The target was the nascent polypeptide-associated complex protein from Desulfurococcaceae.

Target sequence: MIPGLSPRDLKKMLKRMGINVVEIDNVEKVIIVTRDKEITIIEPQVMLFDAGKQKIYQIVAEEVEEEKRALGEEKEEIEISEEDVLFVAEQAGVSPDEAREALIKAKGDLAEAILLLKEEKKN

Starting minibinder: SKSPPERFKEFIDKAAESEEVAERVIEGQKKFAESHALHVIDIIVLENPNLSPEERRNLLKIRMYQGFYLVASIKNQ

The predicted pose of the binder on its target:
């Protein structure tokens, strides 16, 4: 339920409550680094809501393909191209299905996928 | 009767008293933005054990204000 206030009216109301809305212009990218991933968002809209003790950034993007891992339950959103599958299959001497499985395990790393497959062949 | 800004603040204050309600408000904001091809990337520290209950409630309030500011901005285009 939206009360029908304009952005200008909301900004004034927020300022009276001690919250400054600051638009951050010309942002080229935002990078989120966790212990096991790095997420890069190109050319987002970024706004700061500054309440003094708390500063909260809003990040909005038009074309966020995957991601999302904001809280990350999607671990298999790795895009593996058919070109990558065929390359790995040729280099490791395996079927495309086996190459695809290895690429998934290697999270898209061609060299690691090939190494995994060569280790499996020796065993 | 209360003015529109007072009703808006009262709504946010009450919604923030329940994490479930606040989450539903936030989800509605995100769905509205997505219907206009905009995706909100939330950066919220939900697992910080150093946040008091009041600090957590204030974070939820600010996040809901951010969402409605975005919604109003989309509508003002």
């Amino acid at each position: 339920m939206i009360p029908g206030l304009s952005p200008r009216d909301l900004k004034k109301m927020l300022k009276r409550m001690g919250i400054n809305v600051v638009e951050i212009d010309n942002v080229e990218k935002v990078i989120i680094v966790t212990r096991d991933k790095e997420i890069t968002i190109i050319e987002p809209q970024v706004m700061l809501f500054d309440a003094g003790k708390q500063k909260i950034y809003q990040i909005v993007a038009e074309e966020v393909e995957e991601e999302k891992r904001a809280l990350g339950e999607e671990k298999e959103e790795i895009e593996i191209s058919e070109e990558d599958v065929l390359f790995v299959a040729e280099q490791a001497g395996v079927s495309p299905d086996e190459a695809r499985e290895a690429l998934i395990k290697a999270k898209g790393d061609l060299a690691e996928a090939i190494l995994l497959l060569k280790e499996e062949k020796k065993n | 009767s209360k003015s529109p800004p007072e009703r808006f603040k009262e709504f946010i204050d009450k919604a923030a008293e329940s994490e479930e309600v606040a989450e539903r408000v936030i989800e509605g904001q995100k769905k509205f933005a997505e219907s206009h091809a905009l995706h909100v990337i939330d950066i919220i520290v939900l697992e910080n054990p150093n946040l008091s209950p009041e600090e957590r409630r204030n974070l939820l309030k600010i996040r809901m204000y951010q969402g409605f500011y975005l919604v109003a901005s989309i509508k003002n285009q």

Every structure and every effect on binding described here was computed, not measured.

The first step, Q66A, was strongly favored by the calculation over the starting design. In the binder's third helix, Q66 had lain against target F49, I56 and Q58 and hydrogen-bonded to the backbone of I56. Alanine gave up I56 but kept the F49 contact and the bond from its own backbone to Q58. Meanwhile, binder V40, R63 and F68 gained contacts with target V60, I56 and M1, respectively. A small side chain probably let the helix settle closer to the target's strands, which outweighed the lost hydrogen bond. This variant became the template, the design on which further mutations were made.

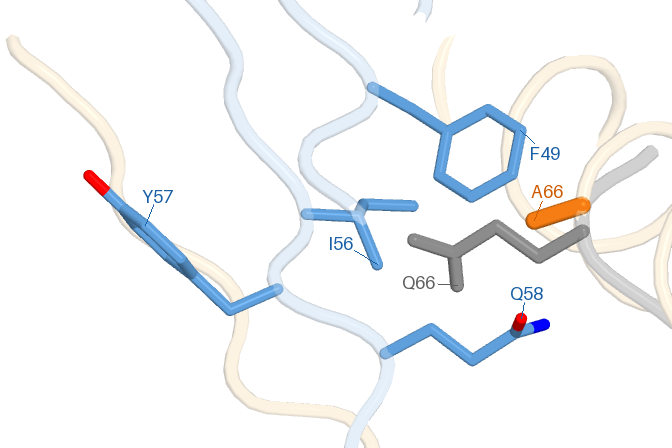
Q66A beside target F49, I56, Y57 and Q58, with the old side chain in gray, the new one in orange and target residues in blue. Each close-up shows one of several predicted models, with close polar atoms joined by dashes; the text follows the consensus of the predictions, so the two can differ.

F11Y, in the binder's first helix, made no appreciable difference. Phenylalanine had touched target I2, whereas tyrosine touched M1, and binder F68 lost its own contact with M1. The added hydroxyl seemed only to reshuffle contacts at the target's N-terminus, and the template kept F11.

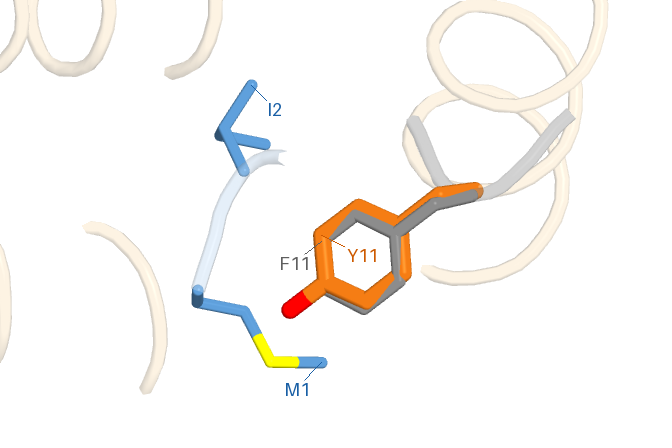
F11Y with target M1 and I2.

The calculation strongly disfavored P5L+N58D. Binder P5 had rested on target L5 and M13, while N58, in the third helix, had only grazed target Q54. The variant could not be placed reliably on the target, so its contacts were unknown. Replacing the rigid proline may have disturbed the start of the first helix, or the new negative charge may have been costly. The pair was dropped.

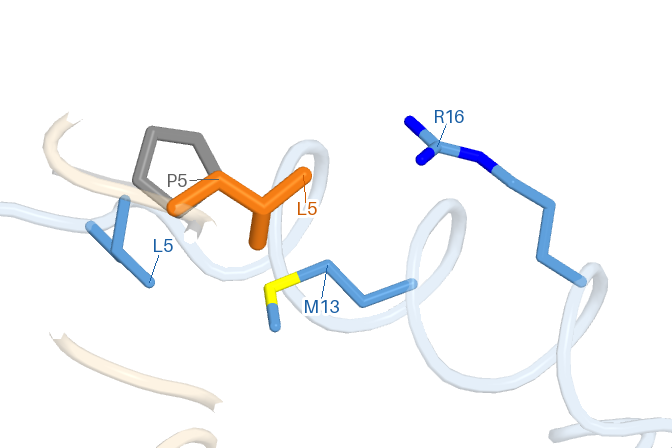
P5L overlaid on the template's pose, near target L5, M13 and R16.

D42V+V45I was also heavily disfavored, and gave no dependable model of the complex. Both positions lay in the binder's strand, where D42 had contacted target I56, and V45 had paired its backbone with target K55 while leaning on Y57. Valine and isoleucine generally suit strands, so the trouble perhaps came from the lost charge or the extra bulk.

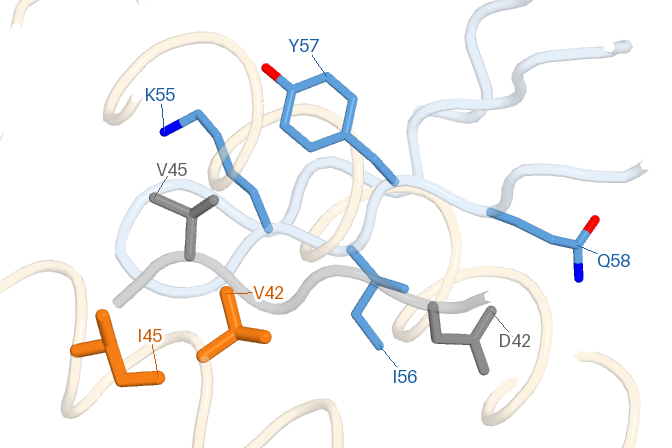
D42V+V45I superimposed on the template's pose, with target K55, I56, Y57 and Q58.

The calculation was indifferent to H39K, which was not kept. At this binder strand position, lysine preserved both the backbone hydrogen bond with target A61 and the contact with V64, although binder I62 lost touch with target I19. A bond between backbones needs no particular side chain, which probably explained the tolerance.

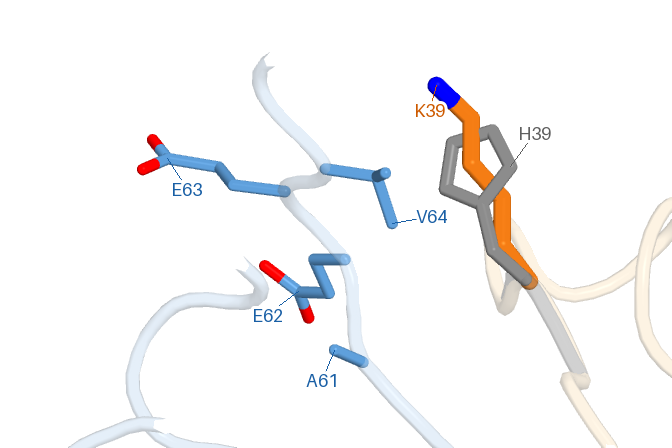
H39K alongside target A61, E62, E63 and V64.

F8L+N58D was disfavored by a wide margin. From the binder's first helix, F8 had reached into a hydrophobic cluster of target I2, L5, L10 and M13, while binder N58 had sat at the fringe near target Q54. No trustworthy pose emerged. The missing ring could have mattered, but N58D had now appeared in two strongly disfavored pairs, which cast suspicion on the aspartate without isolating it.

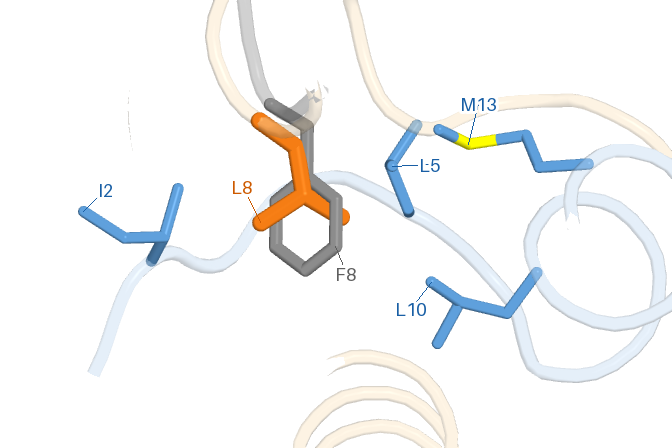
F8L placed on the template's pose, among target I2, L5, L10 and M13.

The next step, F11L+I43D, was sharply disfavored and left the binder's placement uncertain. Binder F11 had touched target I2, and binder I43 had paired its backbone with target Y57 while resting against I59. Aspartate is a poor strand former and is costly to bury beside a hydrophobic residue, making it the likelier cause, though F11L could have contributed.

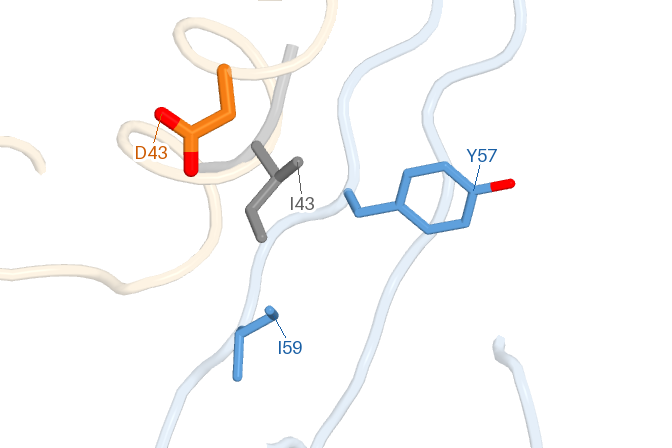
I43D overlaid on the template's pose, with target Y57 and I59.

H39I was neither favored nor disfavored. Isoleucine retained the backbone bond with target A61 and the contact with V64, while binder I62 and F68 lost target I19 and M1, respectively. Histidine, lysine and isoleucine had thus fared alike, supporting the idea that the backbone mattered most here. The template kept H39.

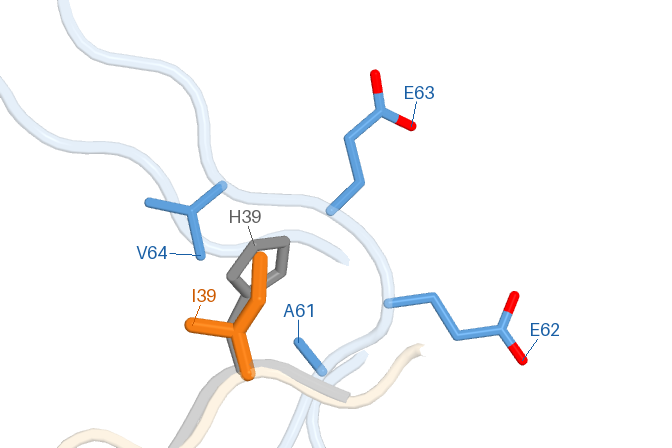
H39I next to target A61, E62, E63 and V64.

With I62S+Y65R, the design was strongly disfavored. In the binder's third helix, I62 had covered target I19 and I56, and Y65 had lain along L14, M13 and M17 of the target's helix. No reliable complex was predicted. A small polar serine and a charged arginine presumably matched these greasy surfaces poorly, although their separate costs could not be told apart.

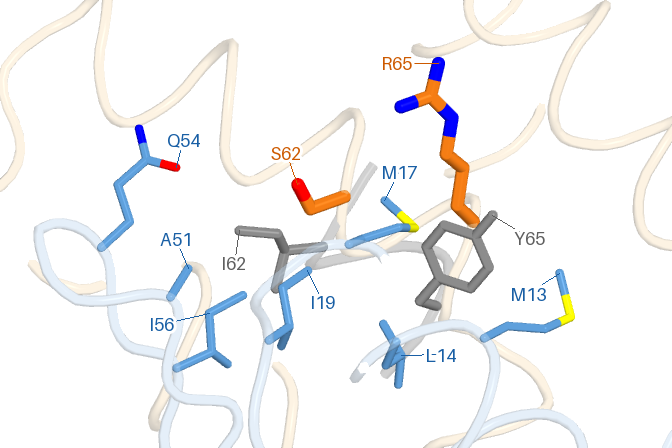
I62S+Y65R set on the template's pose, with target M13, L14, M17, I19, A51, Q54 and I56.

L38T+Y69R came out about level with the template and was not carried forward. In a binder loop, L38 had pressed on target V60, whereas threonine only brushed V60 and A61. In the third helix, arginine kept the tyrosine's contacts with target P7, M47 and F49, and touched L10 in place of V21. Its long aliphatic stem may have stood in for the ring. Binder H39 gained packing against target A61, while binder V40, R63 and F68 lost the contacts acquired in the first step.

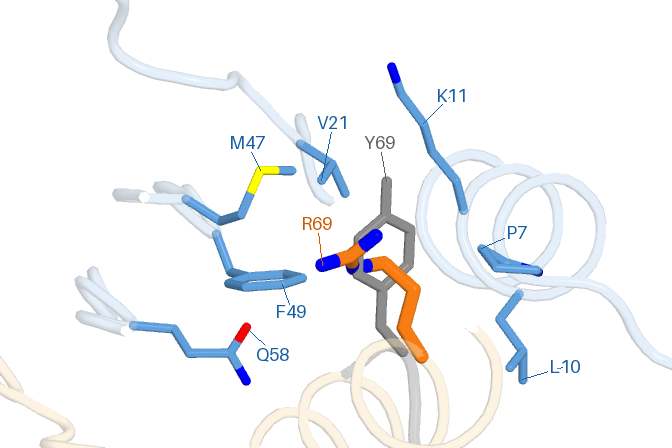
Y69R surrounded by target P7, L10, K11, V21, M47, F49 and Q58.

The calculation favored F8L+I62L. Binder L8 still met target I2, L5 and L10, but no longer M13. Binder L62 kept target I19 and I56 and also reached A51 and Q54. Elsewhere, binder P4 gained target L5, and binder L59 exchanged its contact with target I56 for a hydrogen bond from its backbone to Q54. Leucine branches farther from the backbone than isoleucine and suits helices better, which may have helped at position 62, but neither mutation was tested alone. The result also made N58D the more plausible culprit in F8L+N58D. The template now carried F8L+I62L+Q66A.

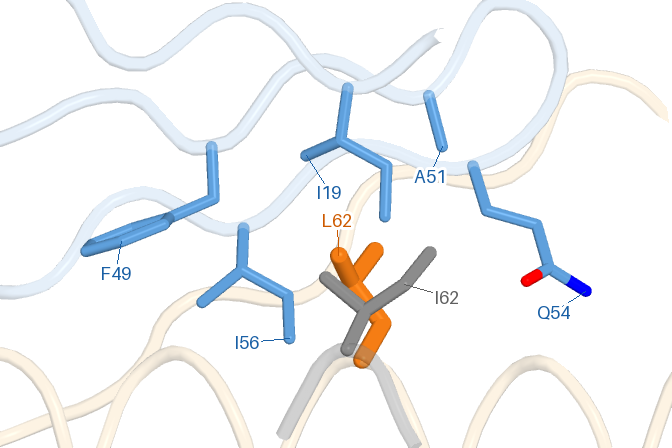
I62L with target I19, F49, A51, Q54 and I56.

G67I was neutral against this new template and was left out. Like glycine, isoleucine at this third-helix position made only glancing contact with target Q58, so the added bulk apparently found little to grip. Binder P5 gained target L10, while binder L8 lost target L5 and binder I41 lost target I41.

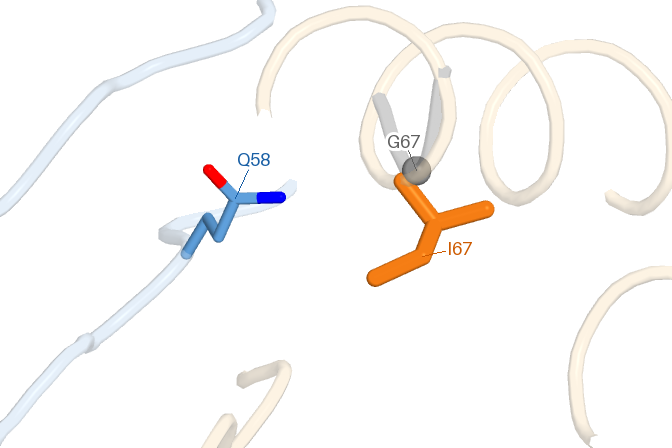
G67I near target Q58.

I43Y was strongly disfavored. Isoleucine had held a backbone hydrogen bond with target Y57, but tyrosine made no consistent contact, and the binder shifted on the target. Losses spread along the binder's strand: H39 left target V64, D42 left target I56, and V45 lost its backbone pairing with target K55. This single mutation suggested that a large ring could not fit without disturbing the paired strands.

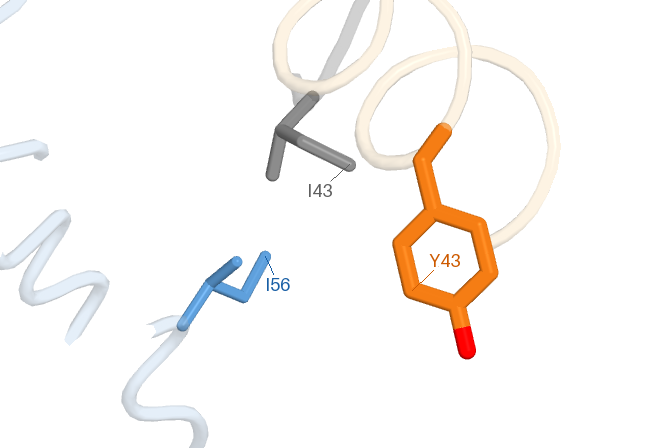
I43Y near target I56, with the template laid onto the variant's pose.

I41E left the prediction essentially unchanged, and the template stayed as it was. In the binder's strand, glutamate kept the backbone bond with target I59 and the contact with target I41, and added target I32. Its methylene groups could plausibly supply the packing while its charge remained exposed to water.

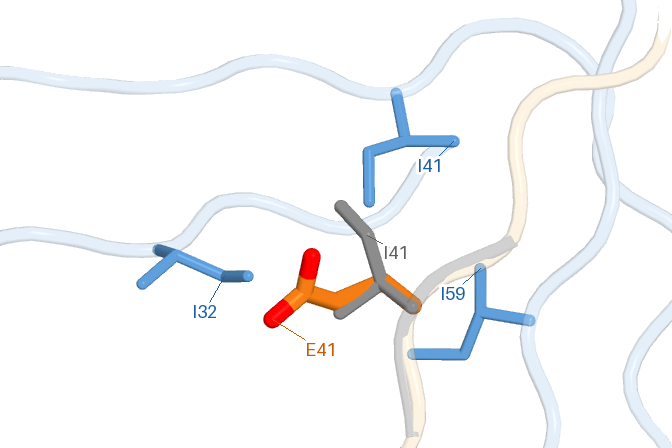
Binder I41E facing target I32, I41 and I59.

The calculation heavily disfavored I43T+E47M and found no convincing pose for it. Binder I43 had paired with the backbone of target Y57, and E47, in the following loop, had both paired with and leaned against target K53. Methionine removed a possible attraction to that lysine, and threonine made position 43 smaller and more polar. Every variant altering I43 had fared badly, consistent with a need for a medium-sized hydrophobic residue, though only tyrosine was tested alone.

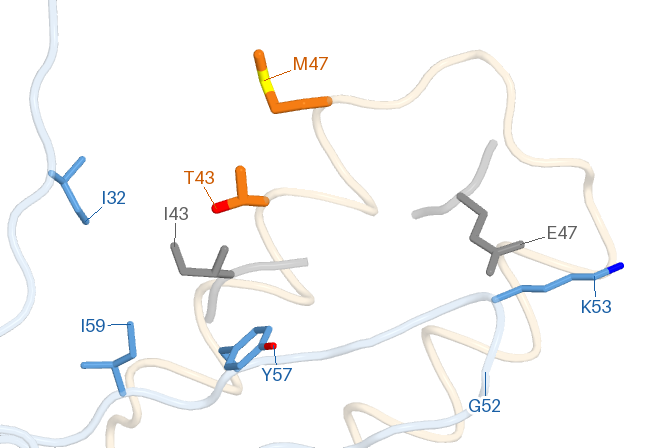
I43T+E47M superimposed on the template's pose, with target I32, G52, K53, Y57 and I59.

L46Q+Y69P was greatly disfavored, with no reliable placement of the binder. L46, in the binder's strand, had contacted target Q54, and binder Y69 had nestled among target P7, L10, V21, M47 and F49. Since a variant with arginine at position 69 had been tolerated, the likely problem was proline's short reach and its tendency to break helices. A cost from L46Q could not be excluded.

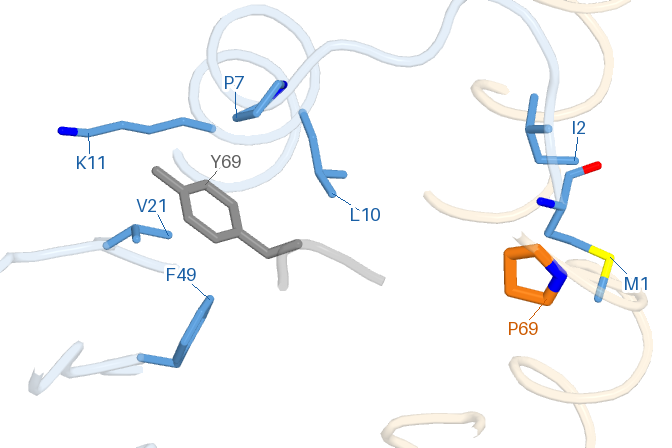
Y69P overlaid on the template's pose, with target M1, I2, P7, L10, K11, V21 and F49.

The best design overall was F8L+I62L+Q66A, which the calculation strongly favored over the start.

Its sequence: SKSPPERLKEFIDKAAESEEVAERVIEGQKKFAESHALHVIDIIVLENPNLSPEERRNLLKLRMYAGFYLVASIKNQ

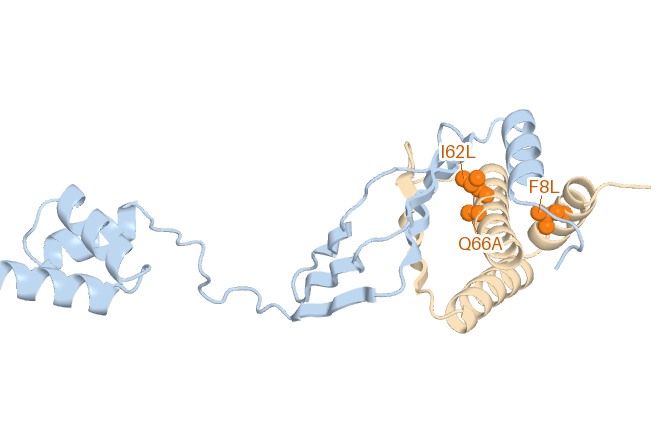
The whole final complex, with the target in pale blue, the binder in pale orange and the side chains that differ from the start as orange spheres.

Against this target, the predictions favored a binder that paired a strand with the target's strand and covered the neighboring hydrophobic surface with helices. The backbones of binder positions 39, 41, 43, 45 and 47 bonded to target A61, I59, Y57, K55 and K53, respectively. Position 39 accepted varied side chains and position 41 accepted glutamate, but position 43 did best as isoleucine.

In the binder's helices, the predictions favored a small residue at 66 against target F49, and leucines at 8 and 62 taken together, facing the target's N-terminal cluster and its I19 and I56 patch. The best design also kept P5, an aromatic Y65 along the target's helix, and a long side chain at 69 reaching target P7, M47 and F49. The clearest things to avoid were a bulky ring at binder position 43 and glutamine at 66. On the weaker evidence of paired mutations, the predictions also argued against polar residues at 43, serine at 62 with arginine at 65, aspartate at 58, D42V with V45I, and proline at 69 in the third helix.